Client: Which surface of the Clostridiaceae dehydratase medium subunit does this minibinder cover?

Target: MKINYGNQQPAIHIYYSSLGITPSLFSQMLFGMEEESVPYLVQSQDEKSALKLGYLAAEDSSLGVGVGIGEDGTVILHYKKLKEDEPLFQIHLQRDMQKLRQLGANGARLVKGIPFKDLEEQESERDTQEESVTREDMALLVAKVLSKMKEIV

Starting binder: SRASILKGIATFITTAFLSFPDGAPVDDIVQVFQGNGLLEKRKEYFKKLARESDDSEEEKEDLLEKIDQIFAVIREELIDLQVEMERKRNRRRQ

Predicted starting complex, target first:
């Protein structure tokens, strides 16, 4: 049996509902991913739900990152380790058009493991609560990494 | 030697993470390791030491692979930390 793998590249998967959605509606999101230099794959699906599309896209992506765009214009960025009903980011094509580029960038930043852009920046500059790590939680993280290192060596 | 390189990696892991102050923002931790490239620089440093060792070529290749795997684990943990931070932020905004 012959299988073509030489150029099957890791990519963020972007699945959009074939019902009323066309790629021109979310081209700004694609530019956001391109600016962060992370490849993407765009496919239409018969599914209407952004949540289901985003979850499927994340599962299908070797990078573990997926975007679902539902018939109602909802855009969901999802991640393989999250529960289906707890997506990472959610915006809307029409109401949040100005955030599409940042959402795309955040998908790519998730792949790269670097800090996200704040999609709510314009509305709440005063959201100054930063998630932080206690010394105890840091020590637990270190112990976990060292334990996994022992399994590798 | 292989043992000294692996000990050096363990020391890097312990020292780098515990150097952050109590209550350090997740974004600062992620920025230092990934955004500023500390993790990649240290990985390449240890790989350089492995290549320069007196070990056989077979032993060198094995160690290089293990170094890649160890640093992939560190990267995965940083991504998990980043994702959990954003999930907590999302729950507060609901």

Consultant: It covers the hydrophobic face of the target's C-terminal helix, the loop leading into it, and a neighbouring patch of loops and strands. All structures and outcomes here come from computation rather than measurement.

Client: The first candidate combines L18F and V83L. Binder Leu18 touches target Met138, Ala139 and Val142, with a backbone hydrogen bond to Arg135. Binder Val83 meets target Tyr79 and Leu82.

Consultant: Predicted binding is about the same, so the start remains the incumbent, our best design so far. Binder Phe18 covers the same patch without the hydrogen bond, and Leu83 trades target Leu82 for Leu88. Extra bulk apparently adds little.

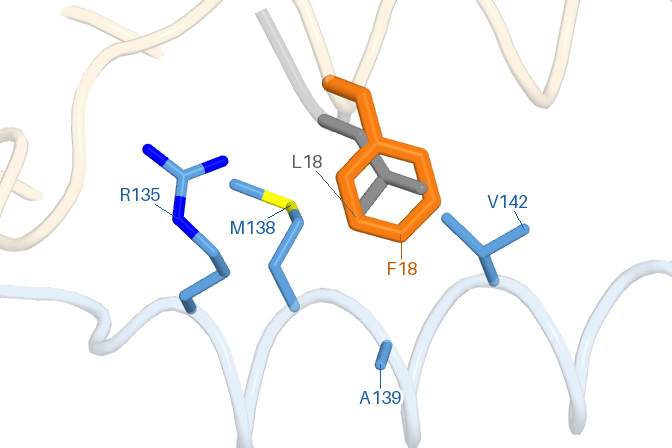
L18F beside target Arg135, Met138, Ala139 and Val142, with the old side chain gray, the new orange and the target blue. The close-ups each come from a single predicted structure, whose polar contacts are dashed; the description keeps to bonds found in a majority of the models.

Client: What about K7A, G23K and D80F? Binder Lys7 has no stable contact, Gly23 pairs backbones with target Val133, and binder Asp80 forms a salt bridge with target Lys81.

Consultant: This candidate is predicted to strengthen binding and becomes the incumbent. Binder Ala7 stays clear, Lys23 keeps the pairing, and Phe80 rests against target Lys81. Binder Asp27 also reaches target Pro115. No single replacement can take the credit.

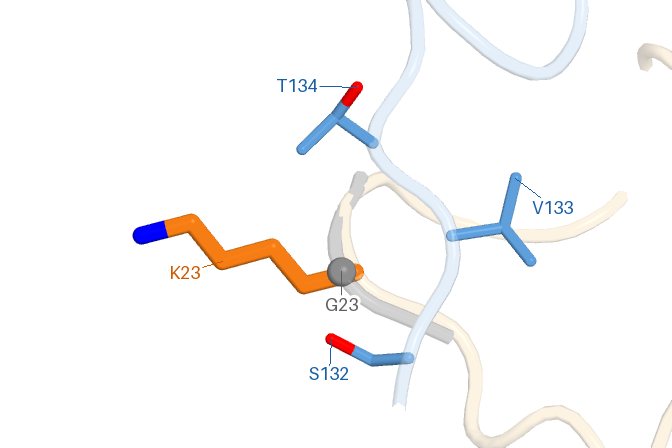
G23K beside target Ser132, Val133 and Thr134.

Client: And Q82F, R92Q and R93Y? Binder Gln82 hydrogen-bonds to target Ile114's backbone, while the arginines form salt bridges with target Glu131 and Asp118.

Consultant: Expected binding hardly moves, and the incumbent stays. Those polar links disappear, but the phenylalanine lies against target Ile114, Pro115 and Phe116, and the tyrosine against target Arg126. New packing may offset the losses.

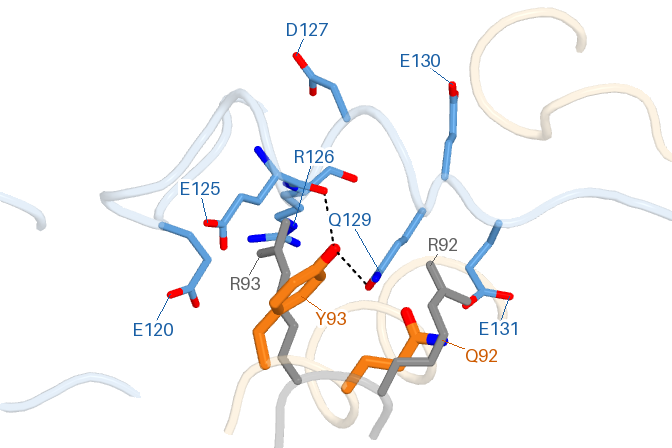
R93Y and R92Q near target Glu120, Arg126, Gln129 and Glu131.

Client: How do Q69W and R75Y fare? Binder Gln69 touches target Ile152, and binder Arg75 hydrogen-bonds to target Val111's backbone.

Consultant: They are predicted to weaken binding and are dropped. Both aromatic residues keep the old contacts, which leaves the decline unexplained.

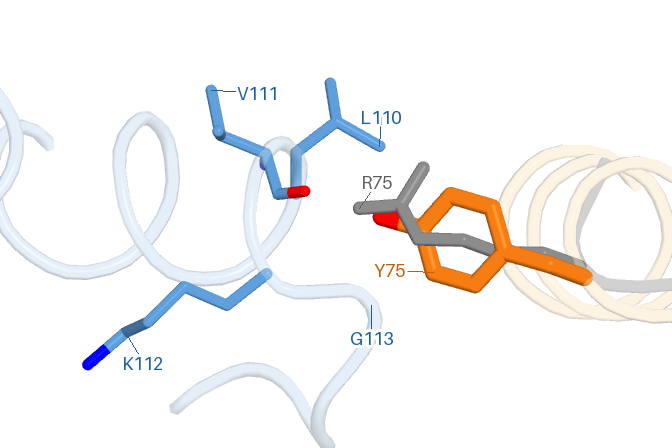
R75Y beside target Leu110, Val111, Lys112 and Gly113.

Client: What if F80D restores aspartate where binder Phe80 leans on target Lys81?

Consultant: Modelled binding stays level, so the incumbent keeps phenylalanine. The salt bridge returns without evident benefit, suggesting that the earlier gain owes more to K7A, G23K or both.

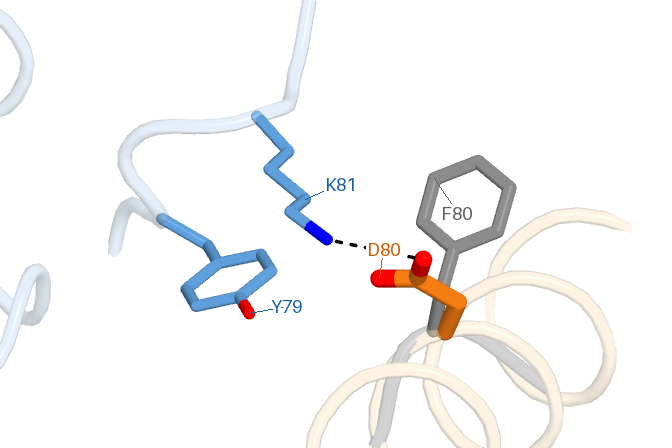
F80D beside target Tyr79 and Lys81.

Client: Consider L6H with Q34F. Binder Leu6 sits against target Met149 and Val153, and binder Gln34 hydrogen-bonds to target Lys112's backbone.

Consultant: The pair is predicted to weaken binding, so the incumbent stands. Binder His6 keeps both neighbours, but Phe34 loses the hydrogen bond, and binder Ala10 leaves target Met149. Either a polar ring on a greasy surface or the missing bond could be responsible.

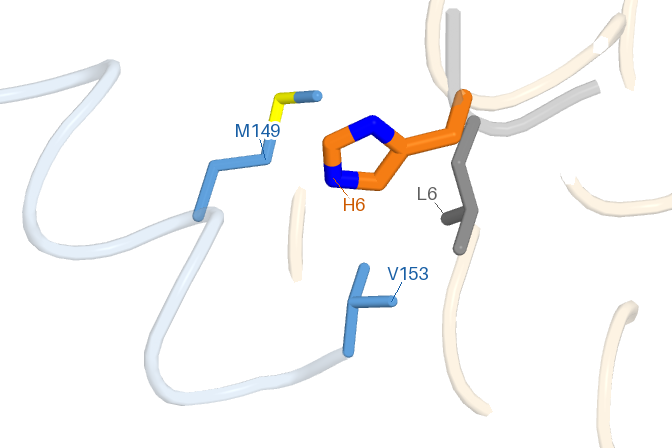
L6H beside target Met149 and Val153.

Client: And Q82N alone? Binder Gln82 bonds to the backbone of target Ile114 and touches Phe116.

Consultant: This replacement is predicted to strengthen binding and carries forward. Asparagine keeps both contacts with one less methylene. The contacts don't explain the gain, though a shorter amide may fit more easily.

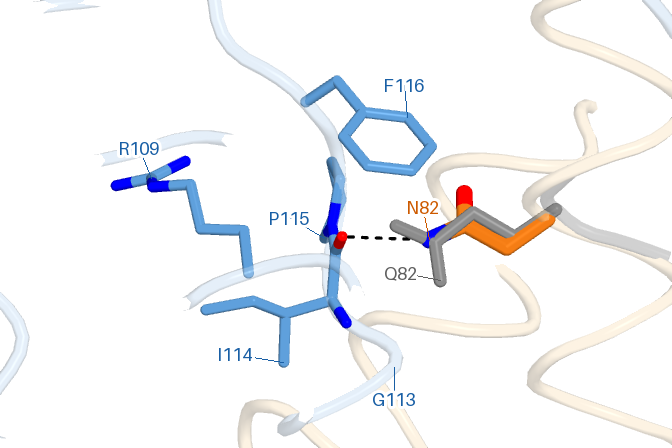
Q82N near target Arg109, Ile114, Pro115 and Phe116.

Client: What of M85S and N90Q? Binder Met85 touches target Glu131, and binder Asn90 hydrogen-bonds to target Leu88's backbone.

Consultant: Together they are predicted to strengthen binding, giving a new incumbent. Both contacts persist, binder Phe20 meets target Met138, and binder Arg87 bonds to target Glu86's backbone. Serine may suit its charged neighbour, or glutamine may reach more comfortably, but neither is isolated.

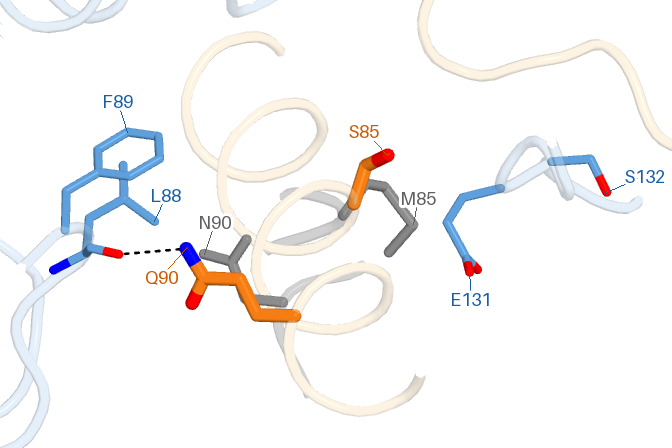
N90Q and M85S near target Leu88, Phe89, Glu131 and Ser132.

Client: Does L81I matter? Binder Leu81 rests on target Val133.

Consultant: Predicted binding is essentially unchanged, and leucine stays. Isoleucine only grazes target Leu141, so the original contact may contribute little.

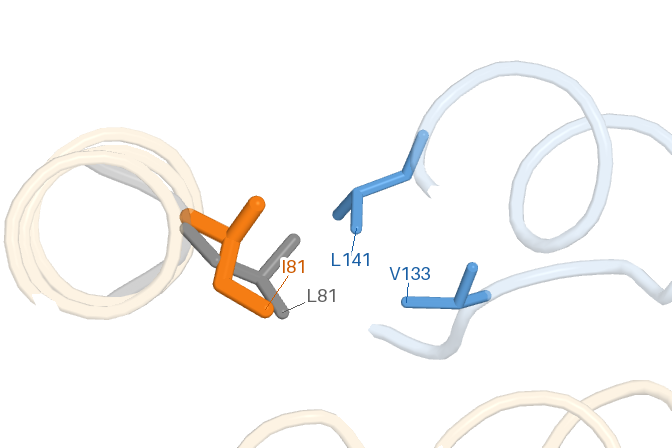
L81I beside target Val133 and Leu141.

Client: How about D22E with A24T? Binder Asp22 hydrogen-bonds to target Arg135's backbone, and binder Ala24 pairs backbones with target Val133.

Consultant: Computed binding is similar, so neither is kept. Glutamate gains a salt bridge with target Arg135, while binder positions 23 and 24 lose their backbone bonds to target Val133. These effects may cancel.

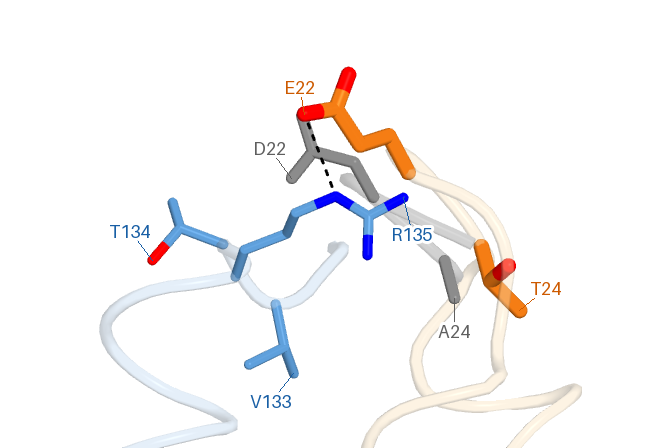
D22E and A24T beside target Val133, Thr134 and Arg135.

Client: And D22E by itself, at that same contact with target Arg135?

Consultant: Again the prediction is level, and the incumbent holds. Glutamate makes both the backbone bond and the salt bridge, but a charge pair competing with water may be worth little.

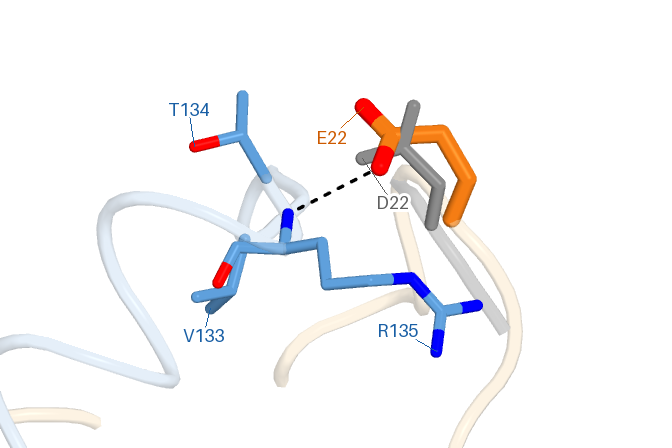
D22E beside target Val133, Thr134 and Arg135.

Client: Suppose D22E comes with I79V, where binder Ile79 touches target Tyr79?

Consultant: No real change in binding is predicted, and neither is adopted. Glutamate keeps the backbone bond without a salt bridge. Valine still reaches target Tyr79, so isoleucine's extra carbon seems dispensable.

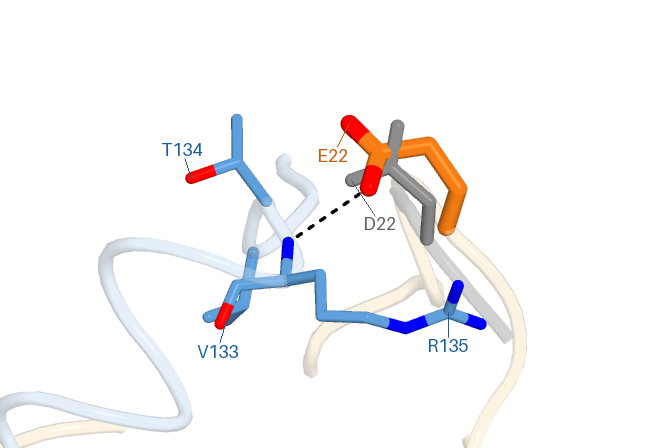
D22E with target Val133, Thr134 and Arg135.

Client: What happens with F20D and I29W? Binder Phe20 and Ile29 both touch target Met138, and the isoleucine also meets target Val133.

Consultant: This candidate is predicted to weaken binding and is set aside. Tryptophan adds target Pro115, but aspartate loses target Met138, and binder Asp22 and Lys23 lose their hydrogen bonds to the target. Added charge, added bulk or both may displace the binder's loop.

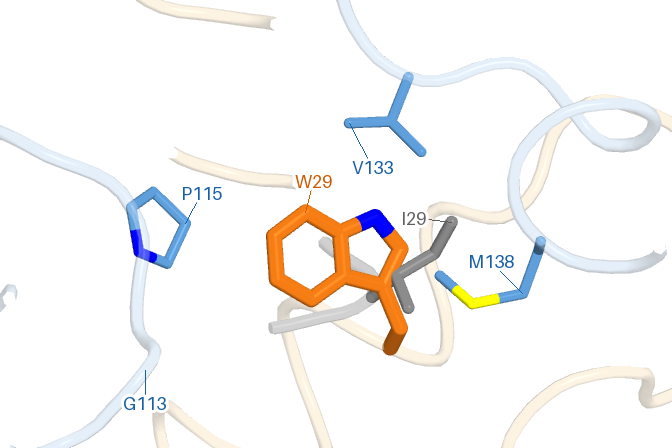
I29W among target Gly113, Pro115, Val133 and Met138.

Client: And F80Y with E86L? In the incumbent, Phe80 has no lasting contact, while binder Glu86 lies against target Leu88, Phe89 and Phe116.

Consultant: Weaker binding is predicted, so both are discarded. Tyrosine makes no stable contact, and leucine keeps the same three neighbours. The contacts offer no explanation, but hydrophobic surroundings evidently don't guarantee a gain from a hydrophobic replacement.

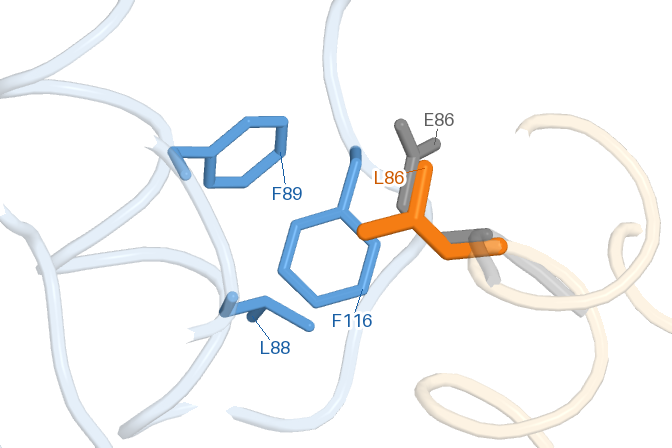
E86L beside target Leu88, Phe89 and Phe116.

Client: What about R92N and R93N, replacing the binder arginines paired with target Glu131 and Asp118?

Consultant: Binding is expected to stay much the same, and the arginines remain. Binder Asn92 hydrogen-bonds to target Glu131, while binder Asn93 just brushes target Asp127. These salt bridges again appear optional.

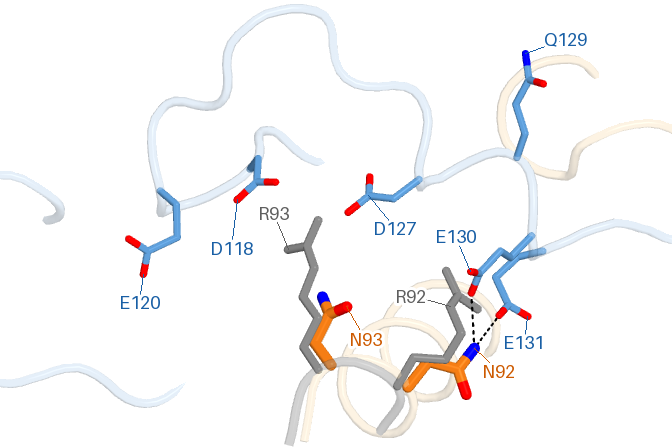
R92N and R93N near target Asp118, Asp127, Gln129 and Glu131.

Client: And D27S, R75H and I79V? The old residues contact target Pro115, Val111 and Tyr79, respectively.

Consultant: The candidate roughly matches the incumbent in predicted binding and does not replace it. All three contacts survive, serine hydrogen-bonds to target Glu130, and histidine touches target Lys112. The additions seem to bring no net benefit.

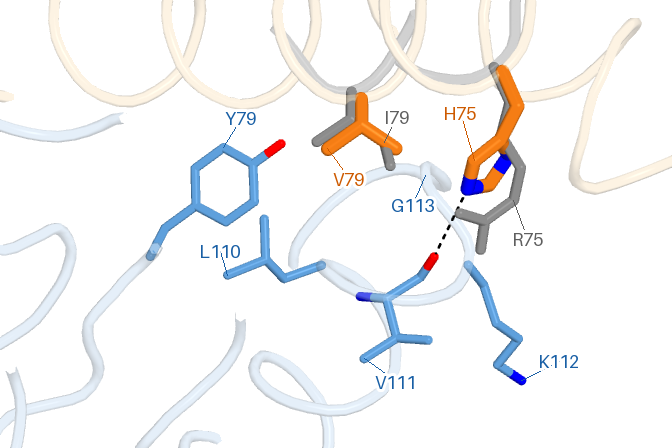
I79V and R75H near target Tyr79, Val111 and Lys112.

Client: Which design is best overall?

Consultant: The one carrying K7A, G23K, D80F, Q82N, M85S and N90Q. It is predicted to bind far more strongly than the start, with a confidently modelled interface.

Final binder: SRASILAGIATFITTAFLSFPDKAPVDDIVQVFQGNGLLEKRKEYFKKLARESDDSEEEKEDLLEKIDQIFAVIREELIFLNVESERKRQRRRQ

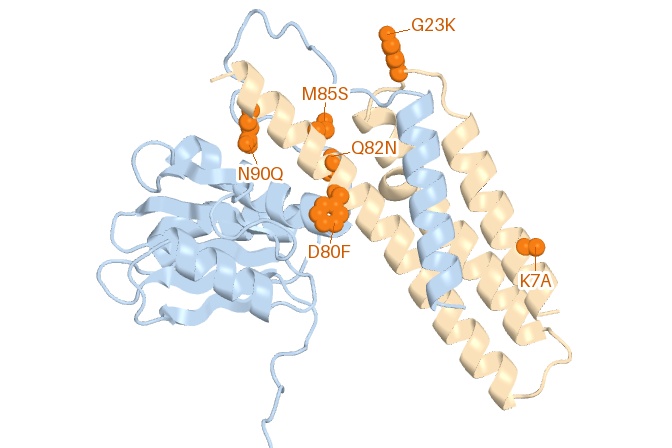
The final complex, with the target pale blue, the binder pale orange and side chains that differ from the start as orange spheres.

Client: So what does this target want from a binder?

Consultant: The predictions favor hydrophobic side chains at binder positions 6, 20 and 29, which join Ile13, Phe17 and Leu18 along the target's C-terminal helix. Binder residues 22 to 26 hydrogen-bond to the target backbone from Glu131 to Arg135. Elsewhere, amides reaching the target backbone are favored: most clearly binder Asn82, possibly Gln34, and Gln90 in company with Ser85. Salt bridges from binder positions 22, 80, 92 and 93 seem optional.

The combinations to avoid are L6H with Q34F and F20D with I29W, which put polarity on the hydrophobic face and cost hydrogen bonds, along with Q69W with R75Y and F80Y with E86L. Each predicted penalty belongs to the pair, since no candidate separates its members.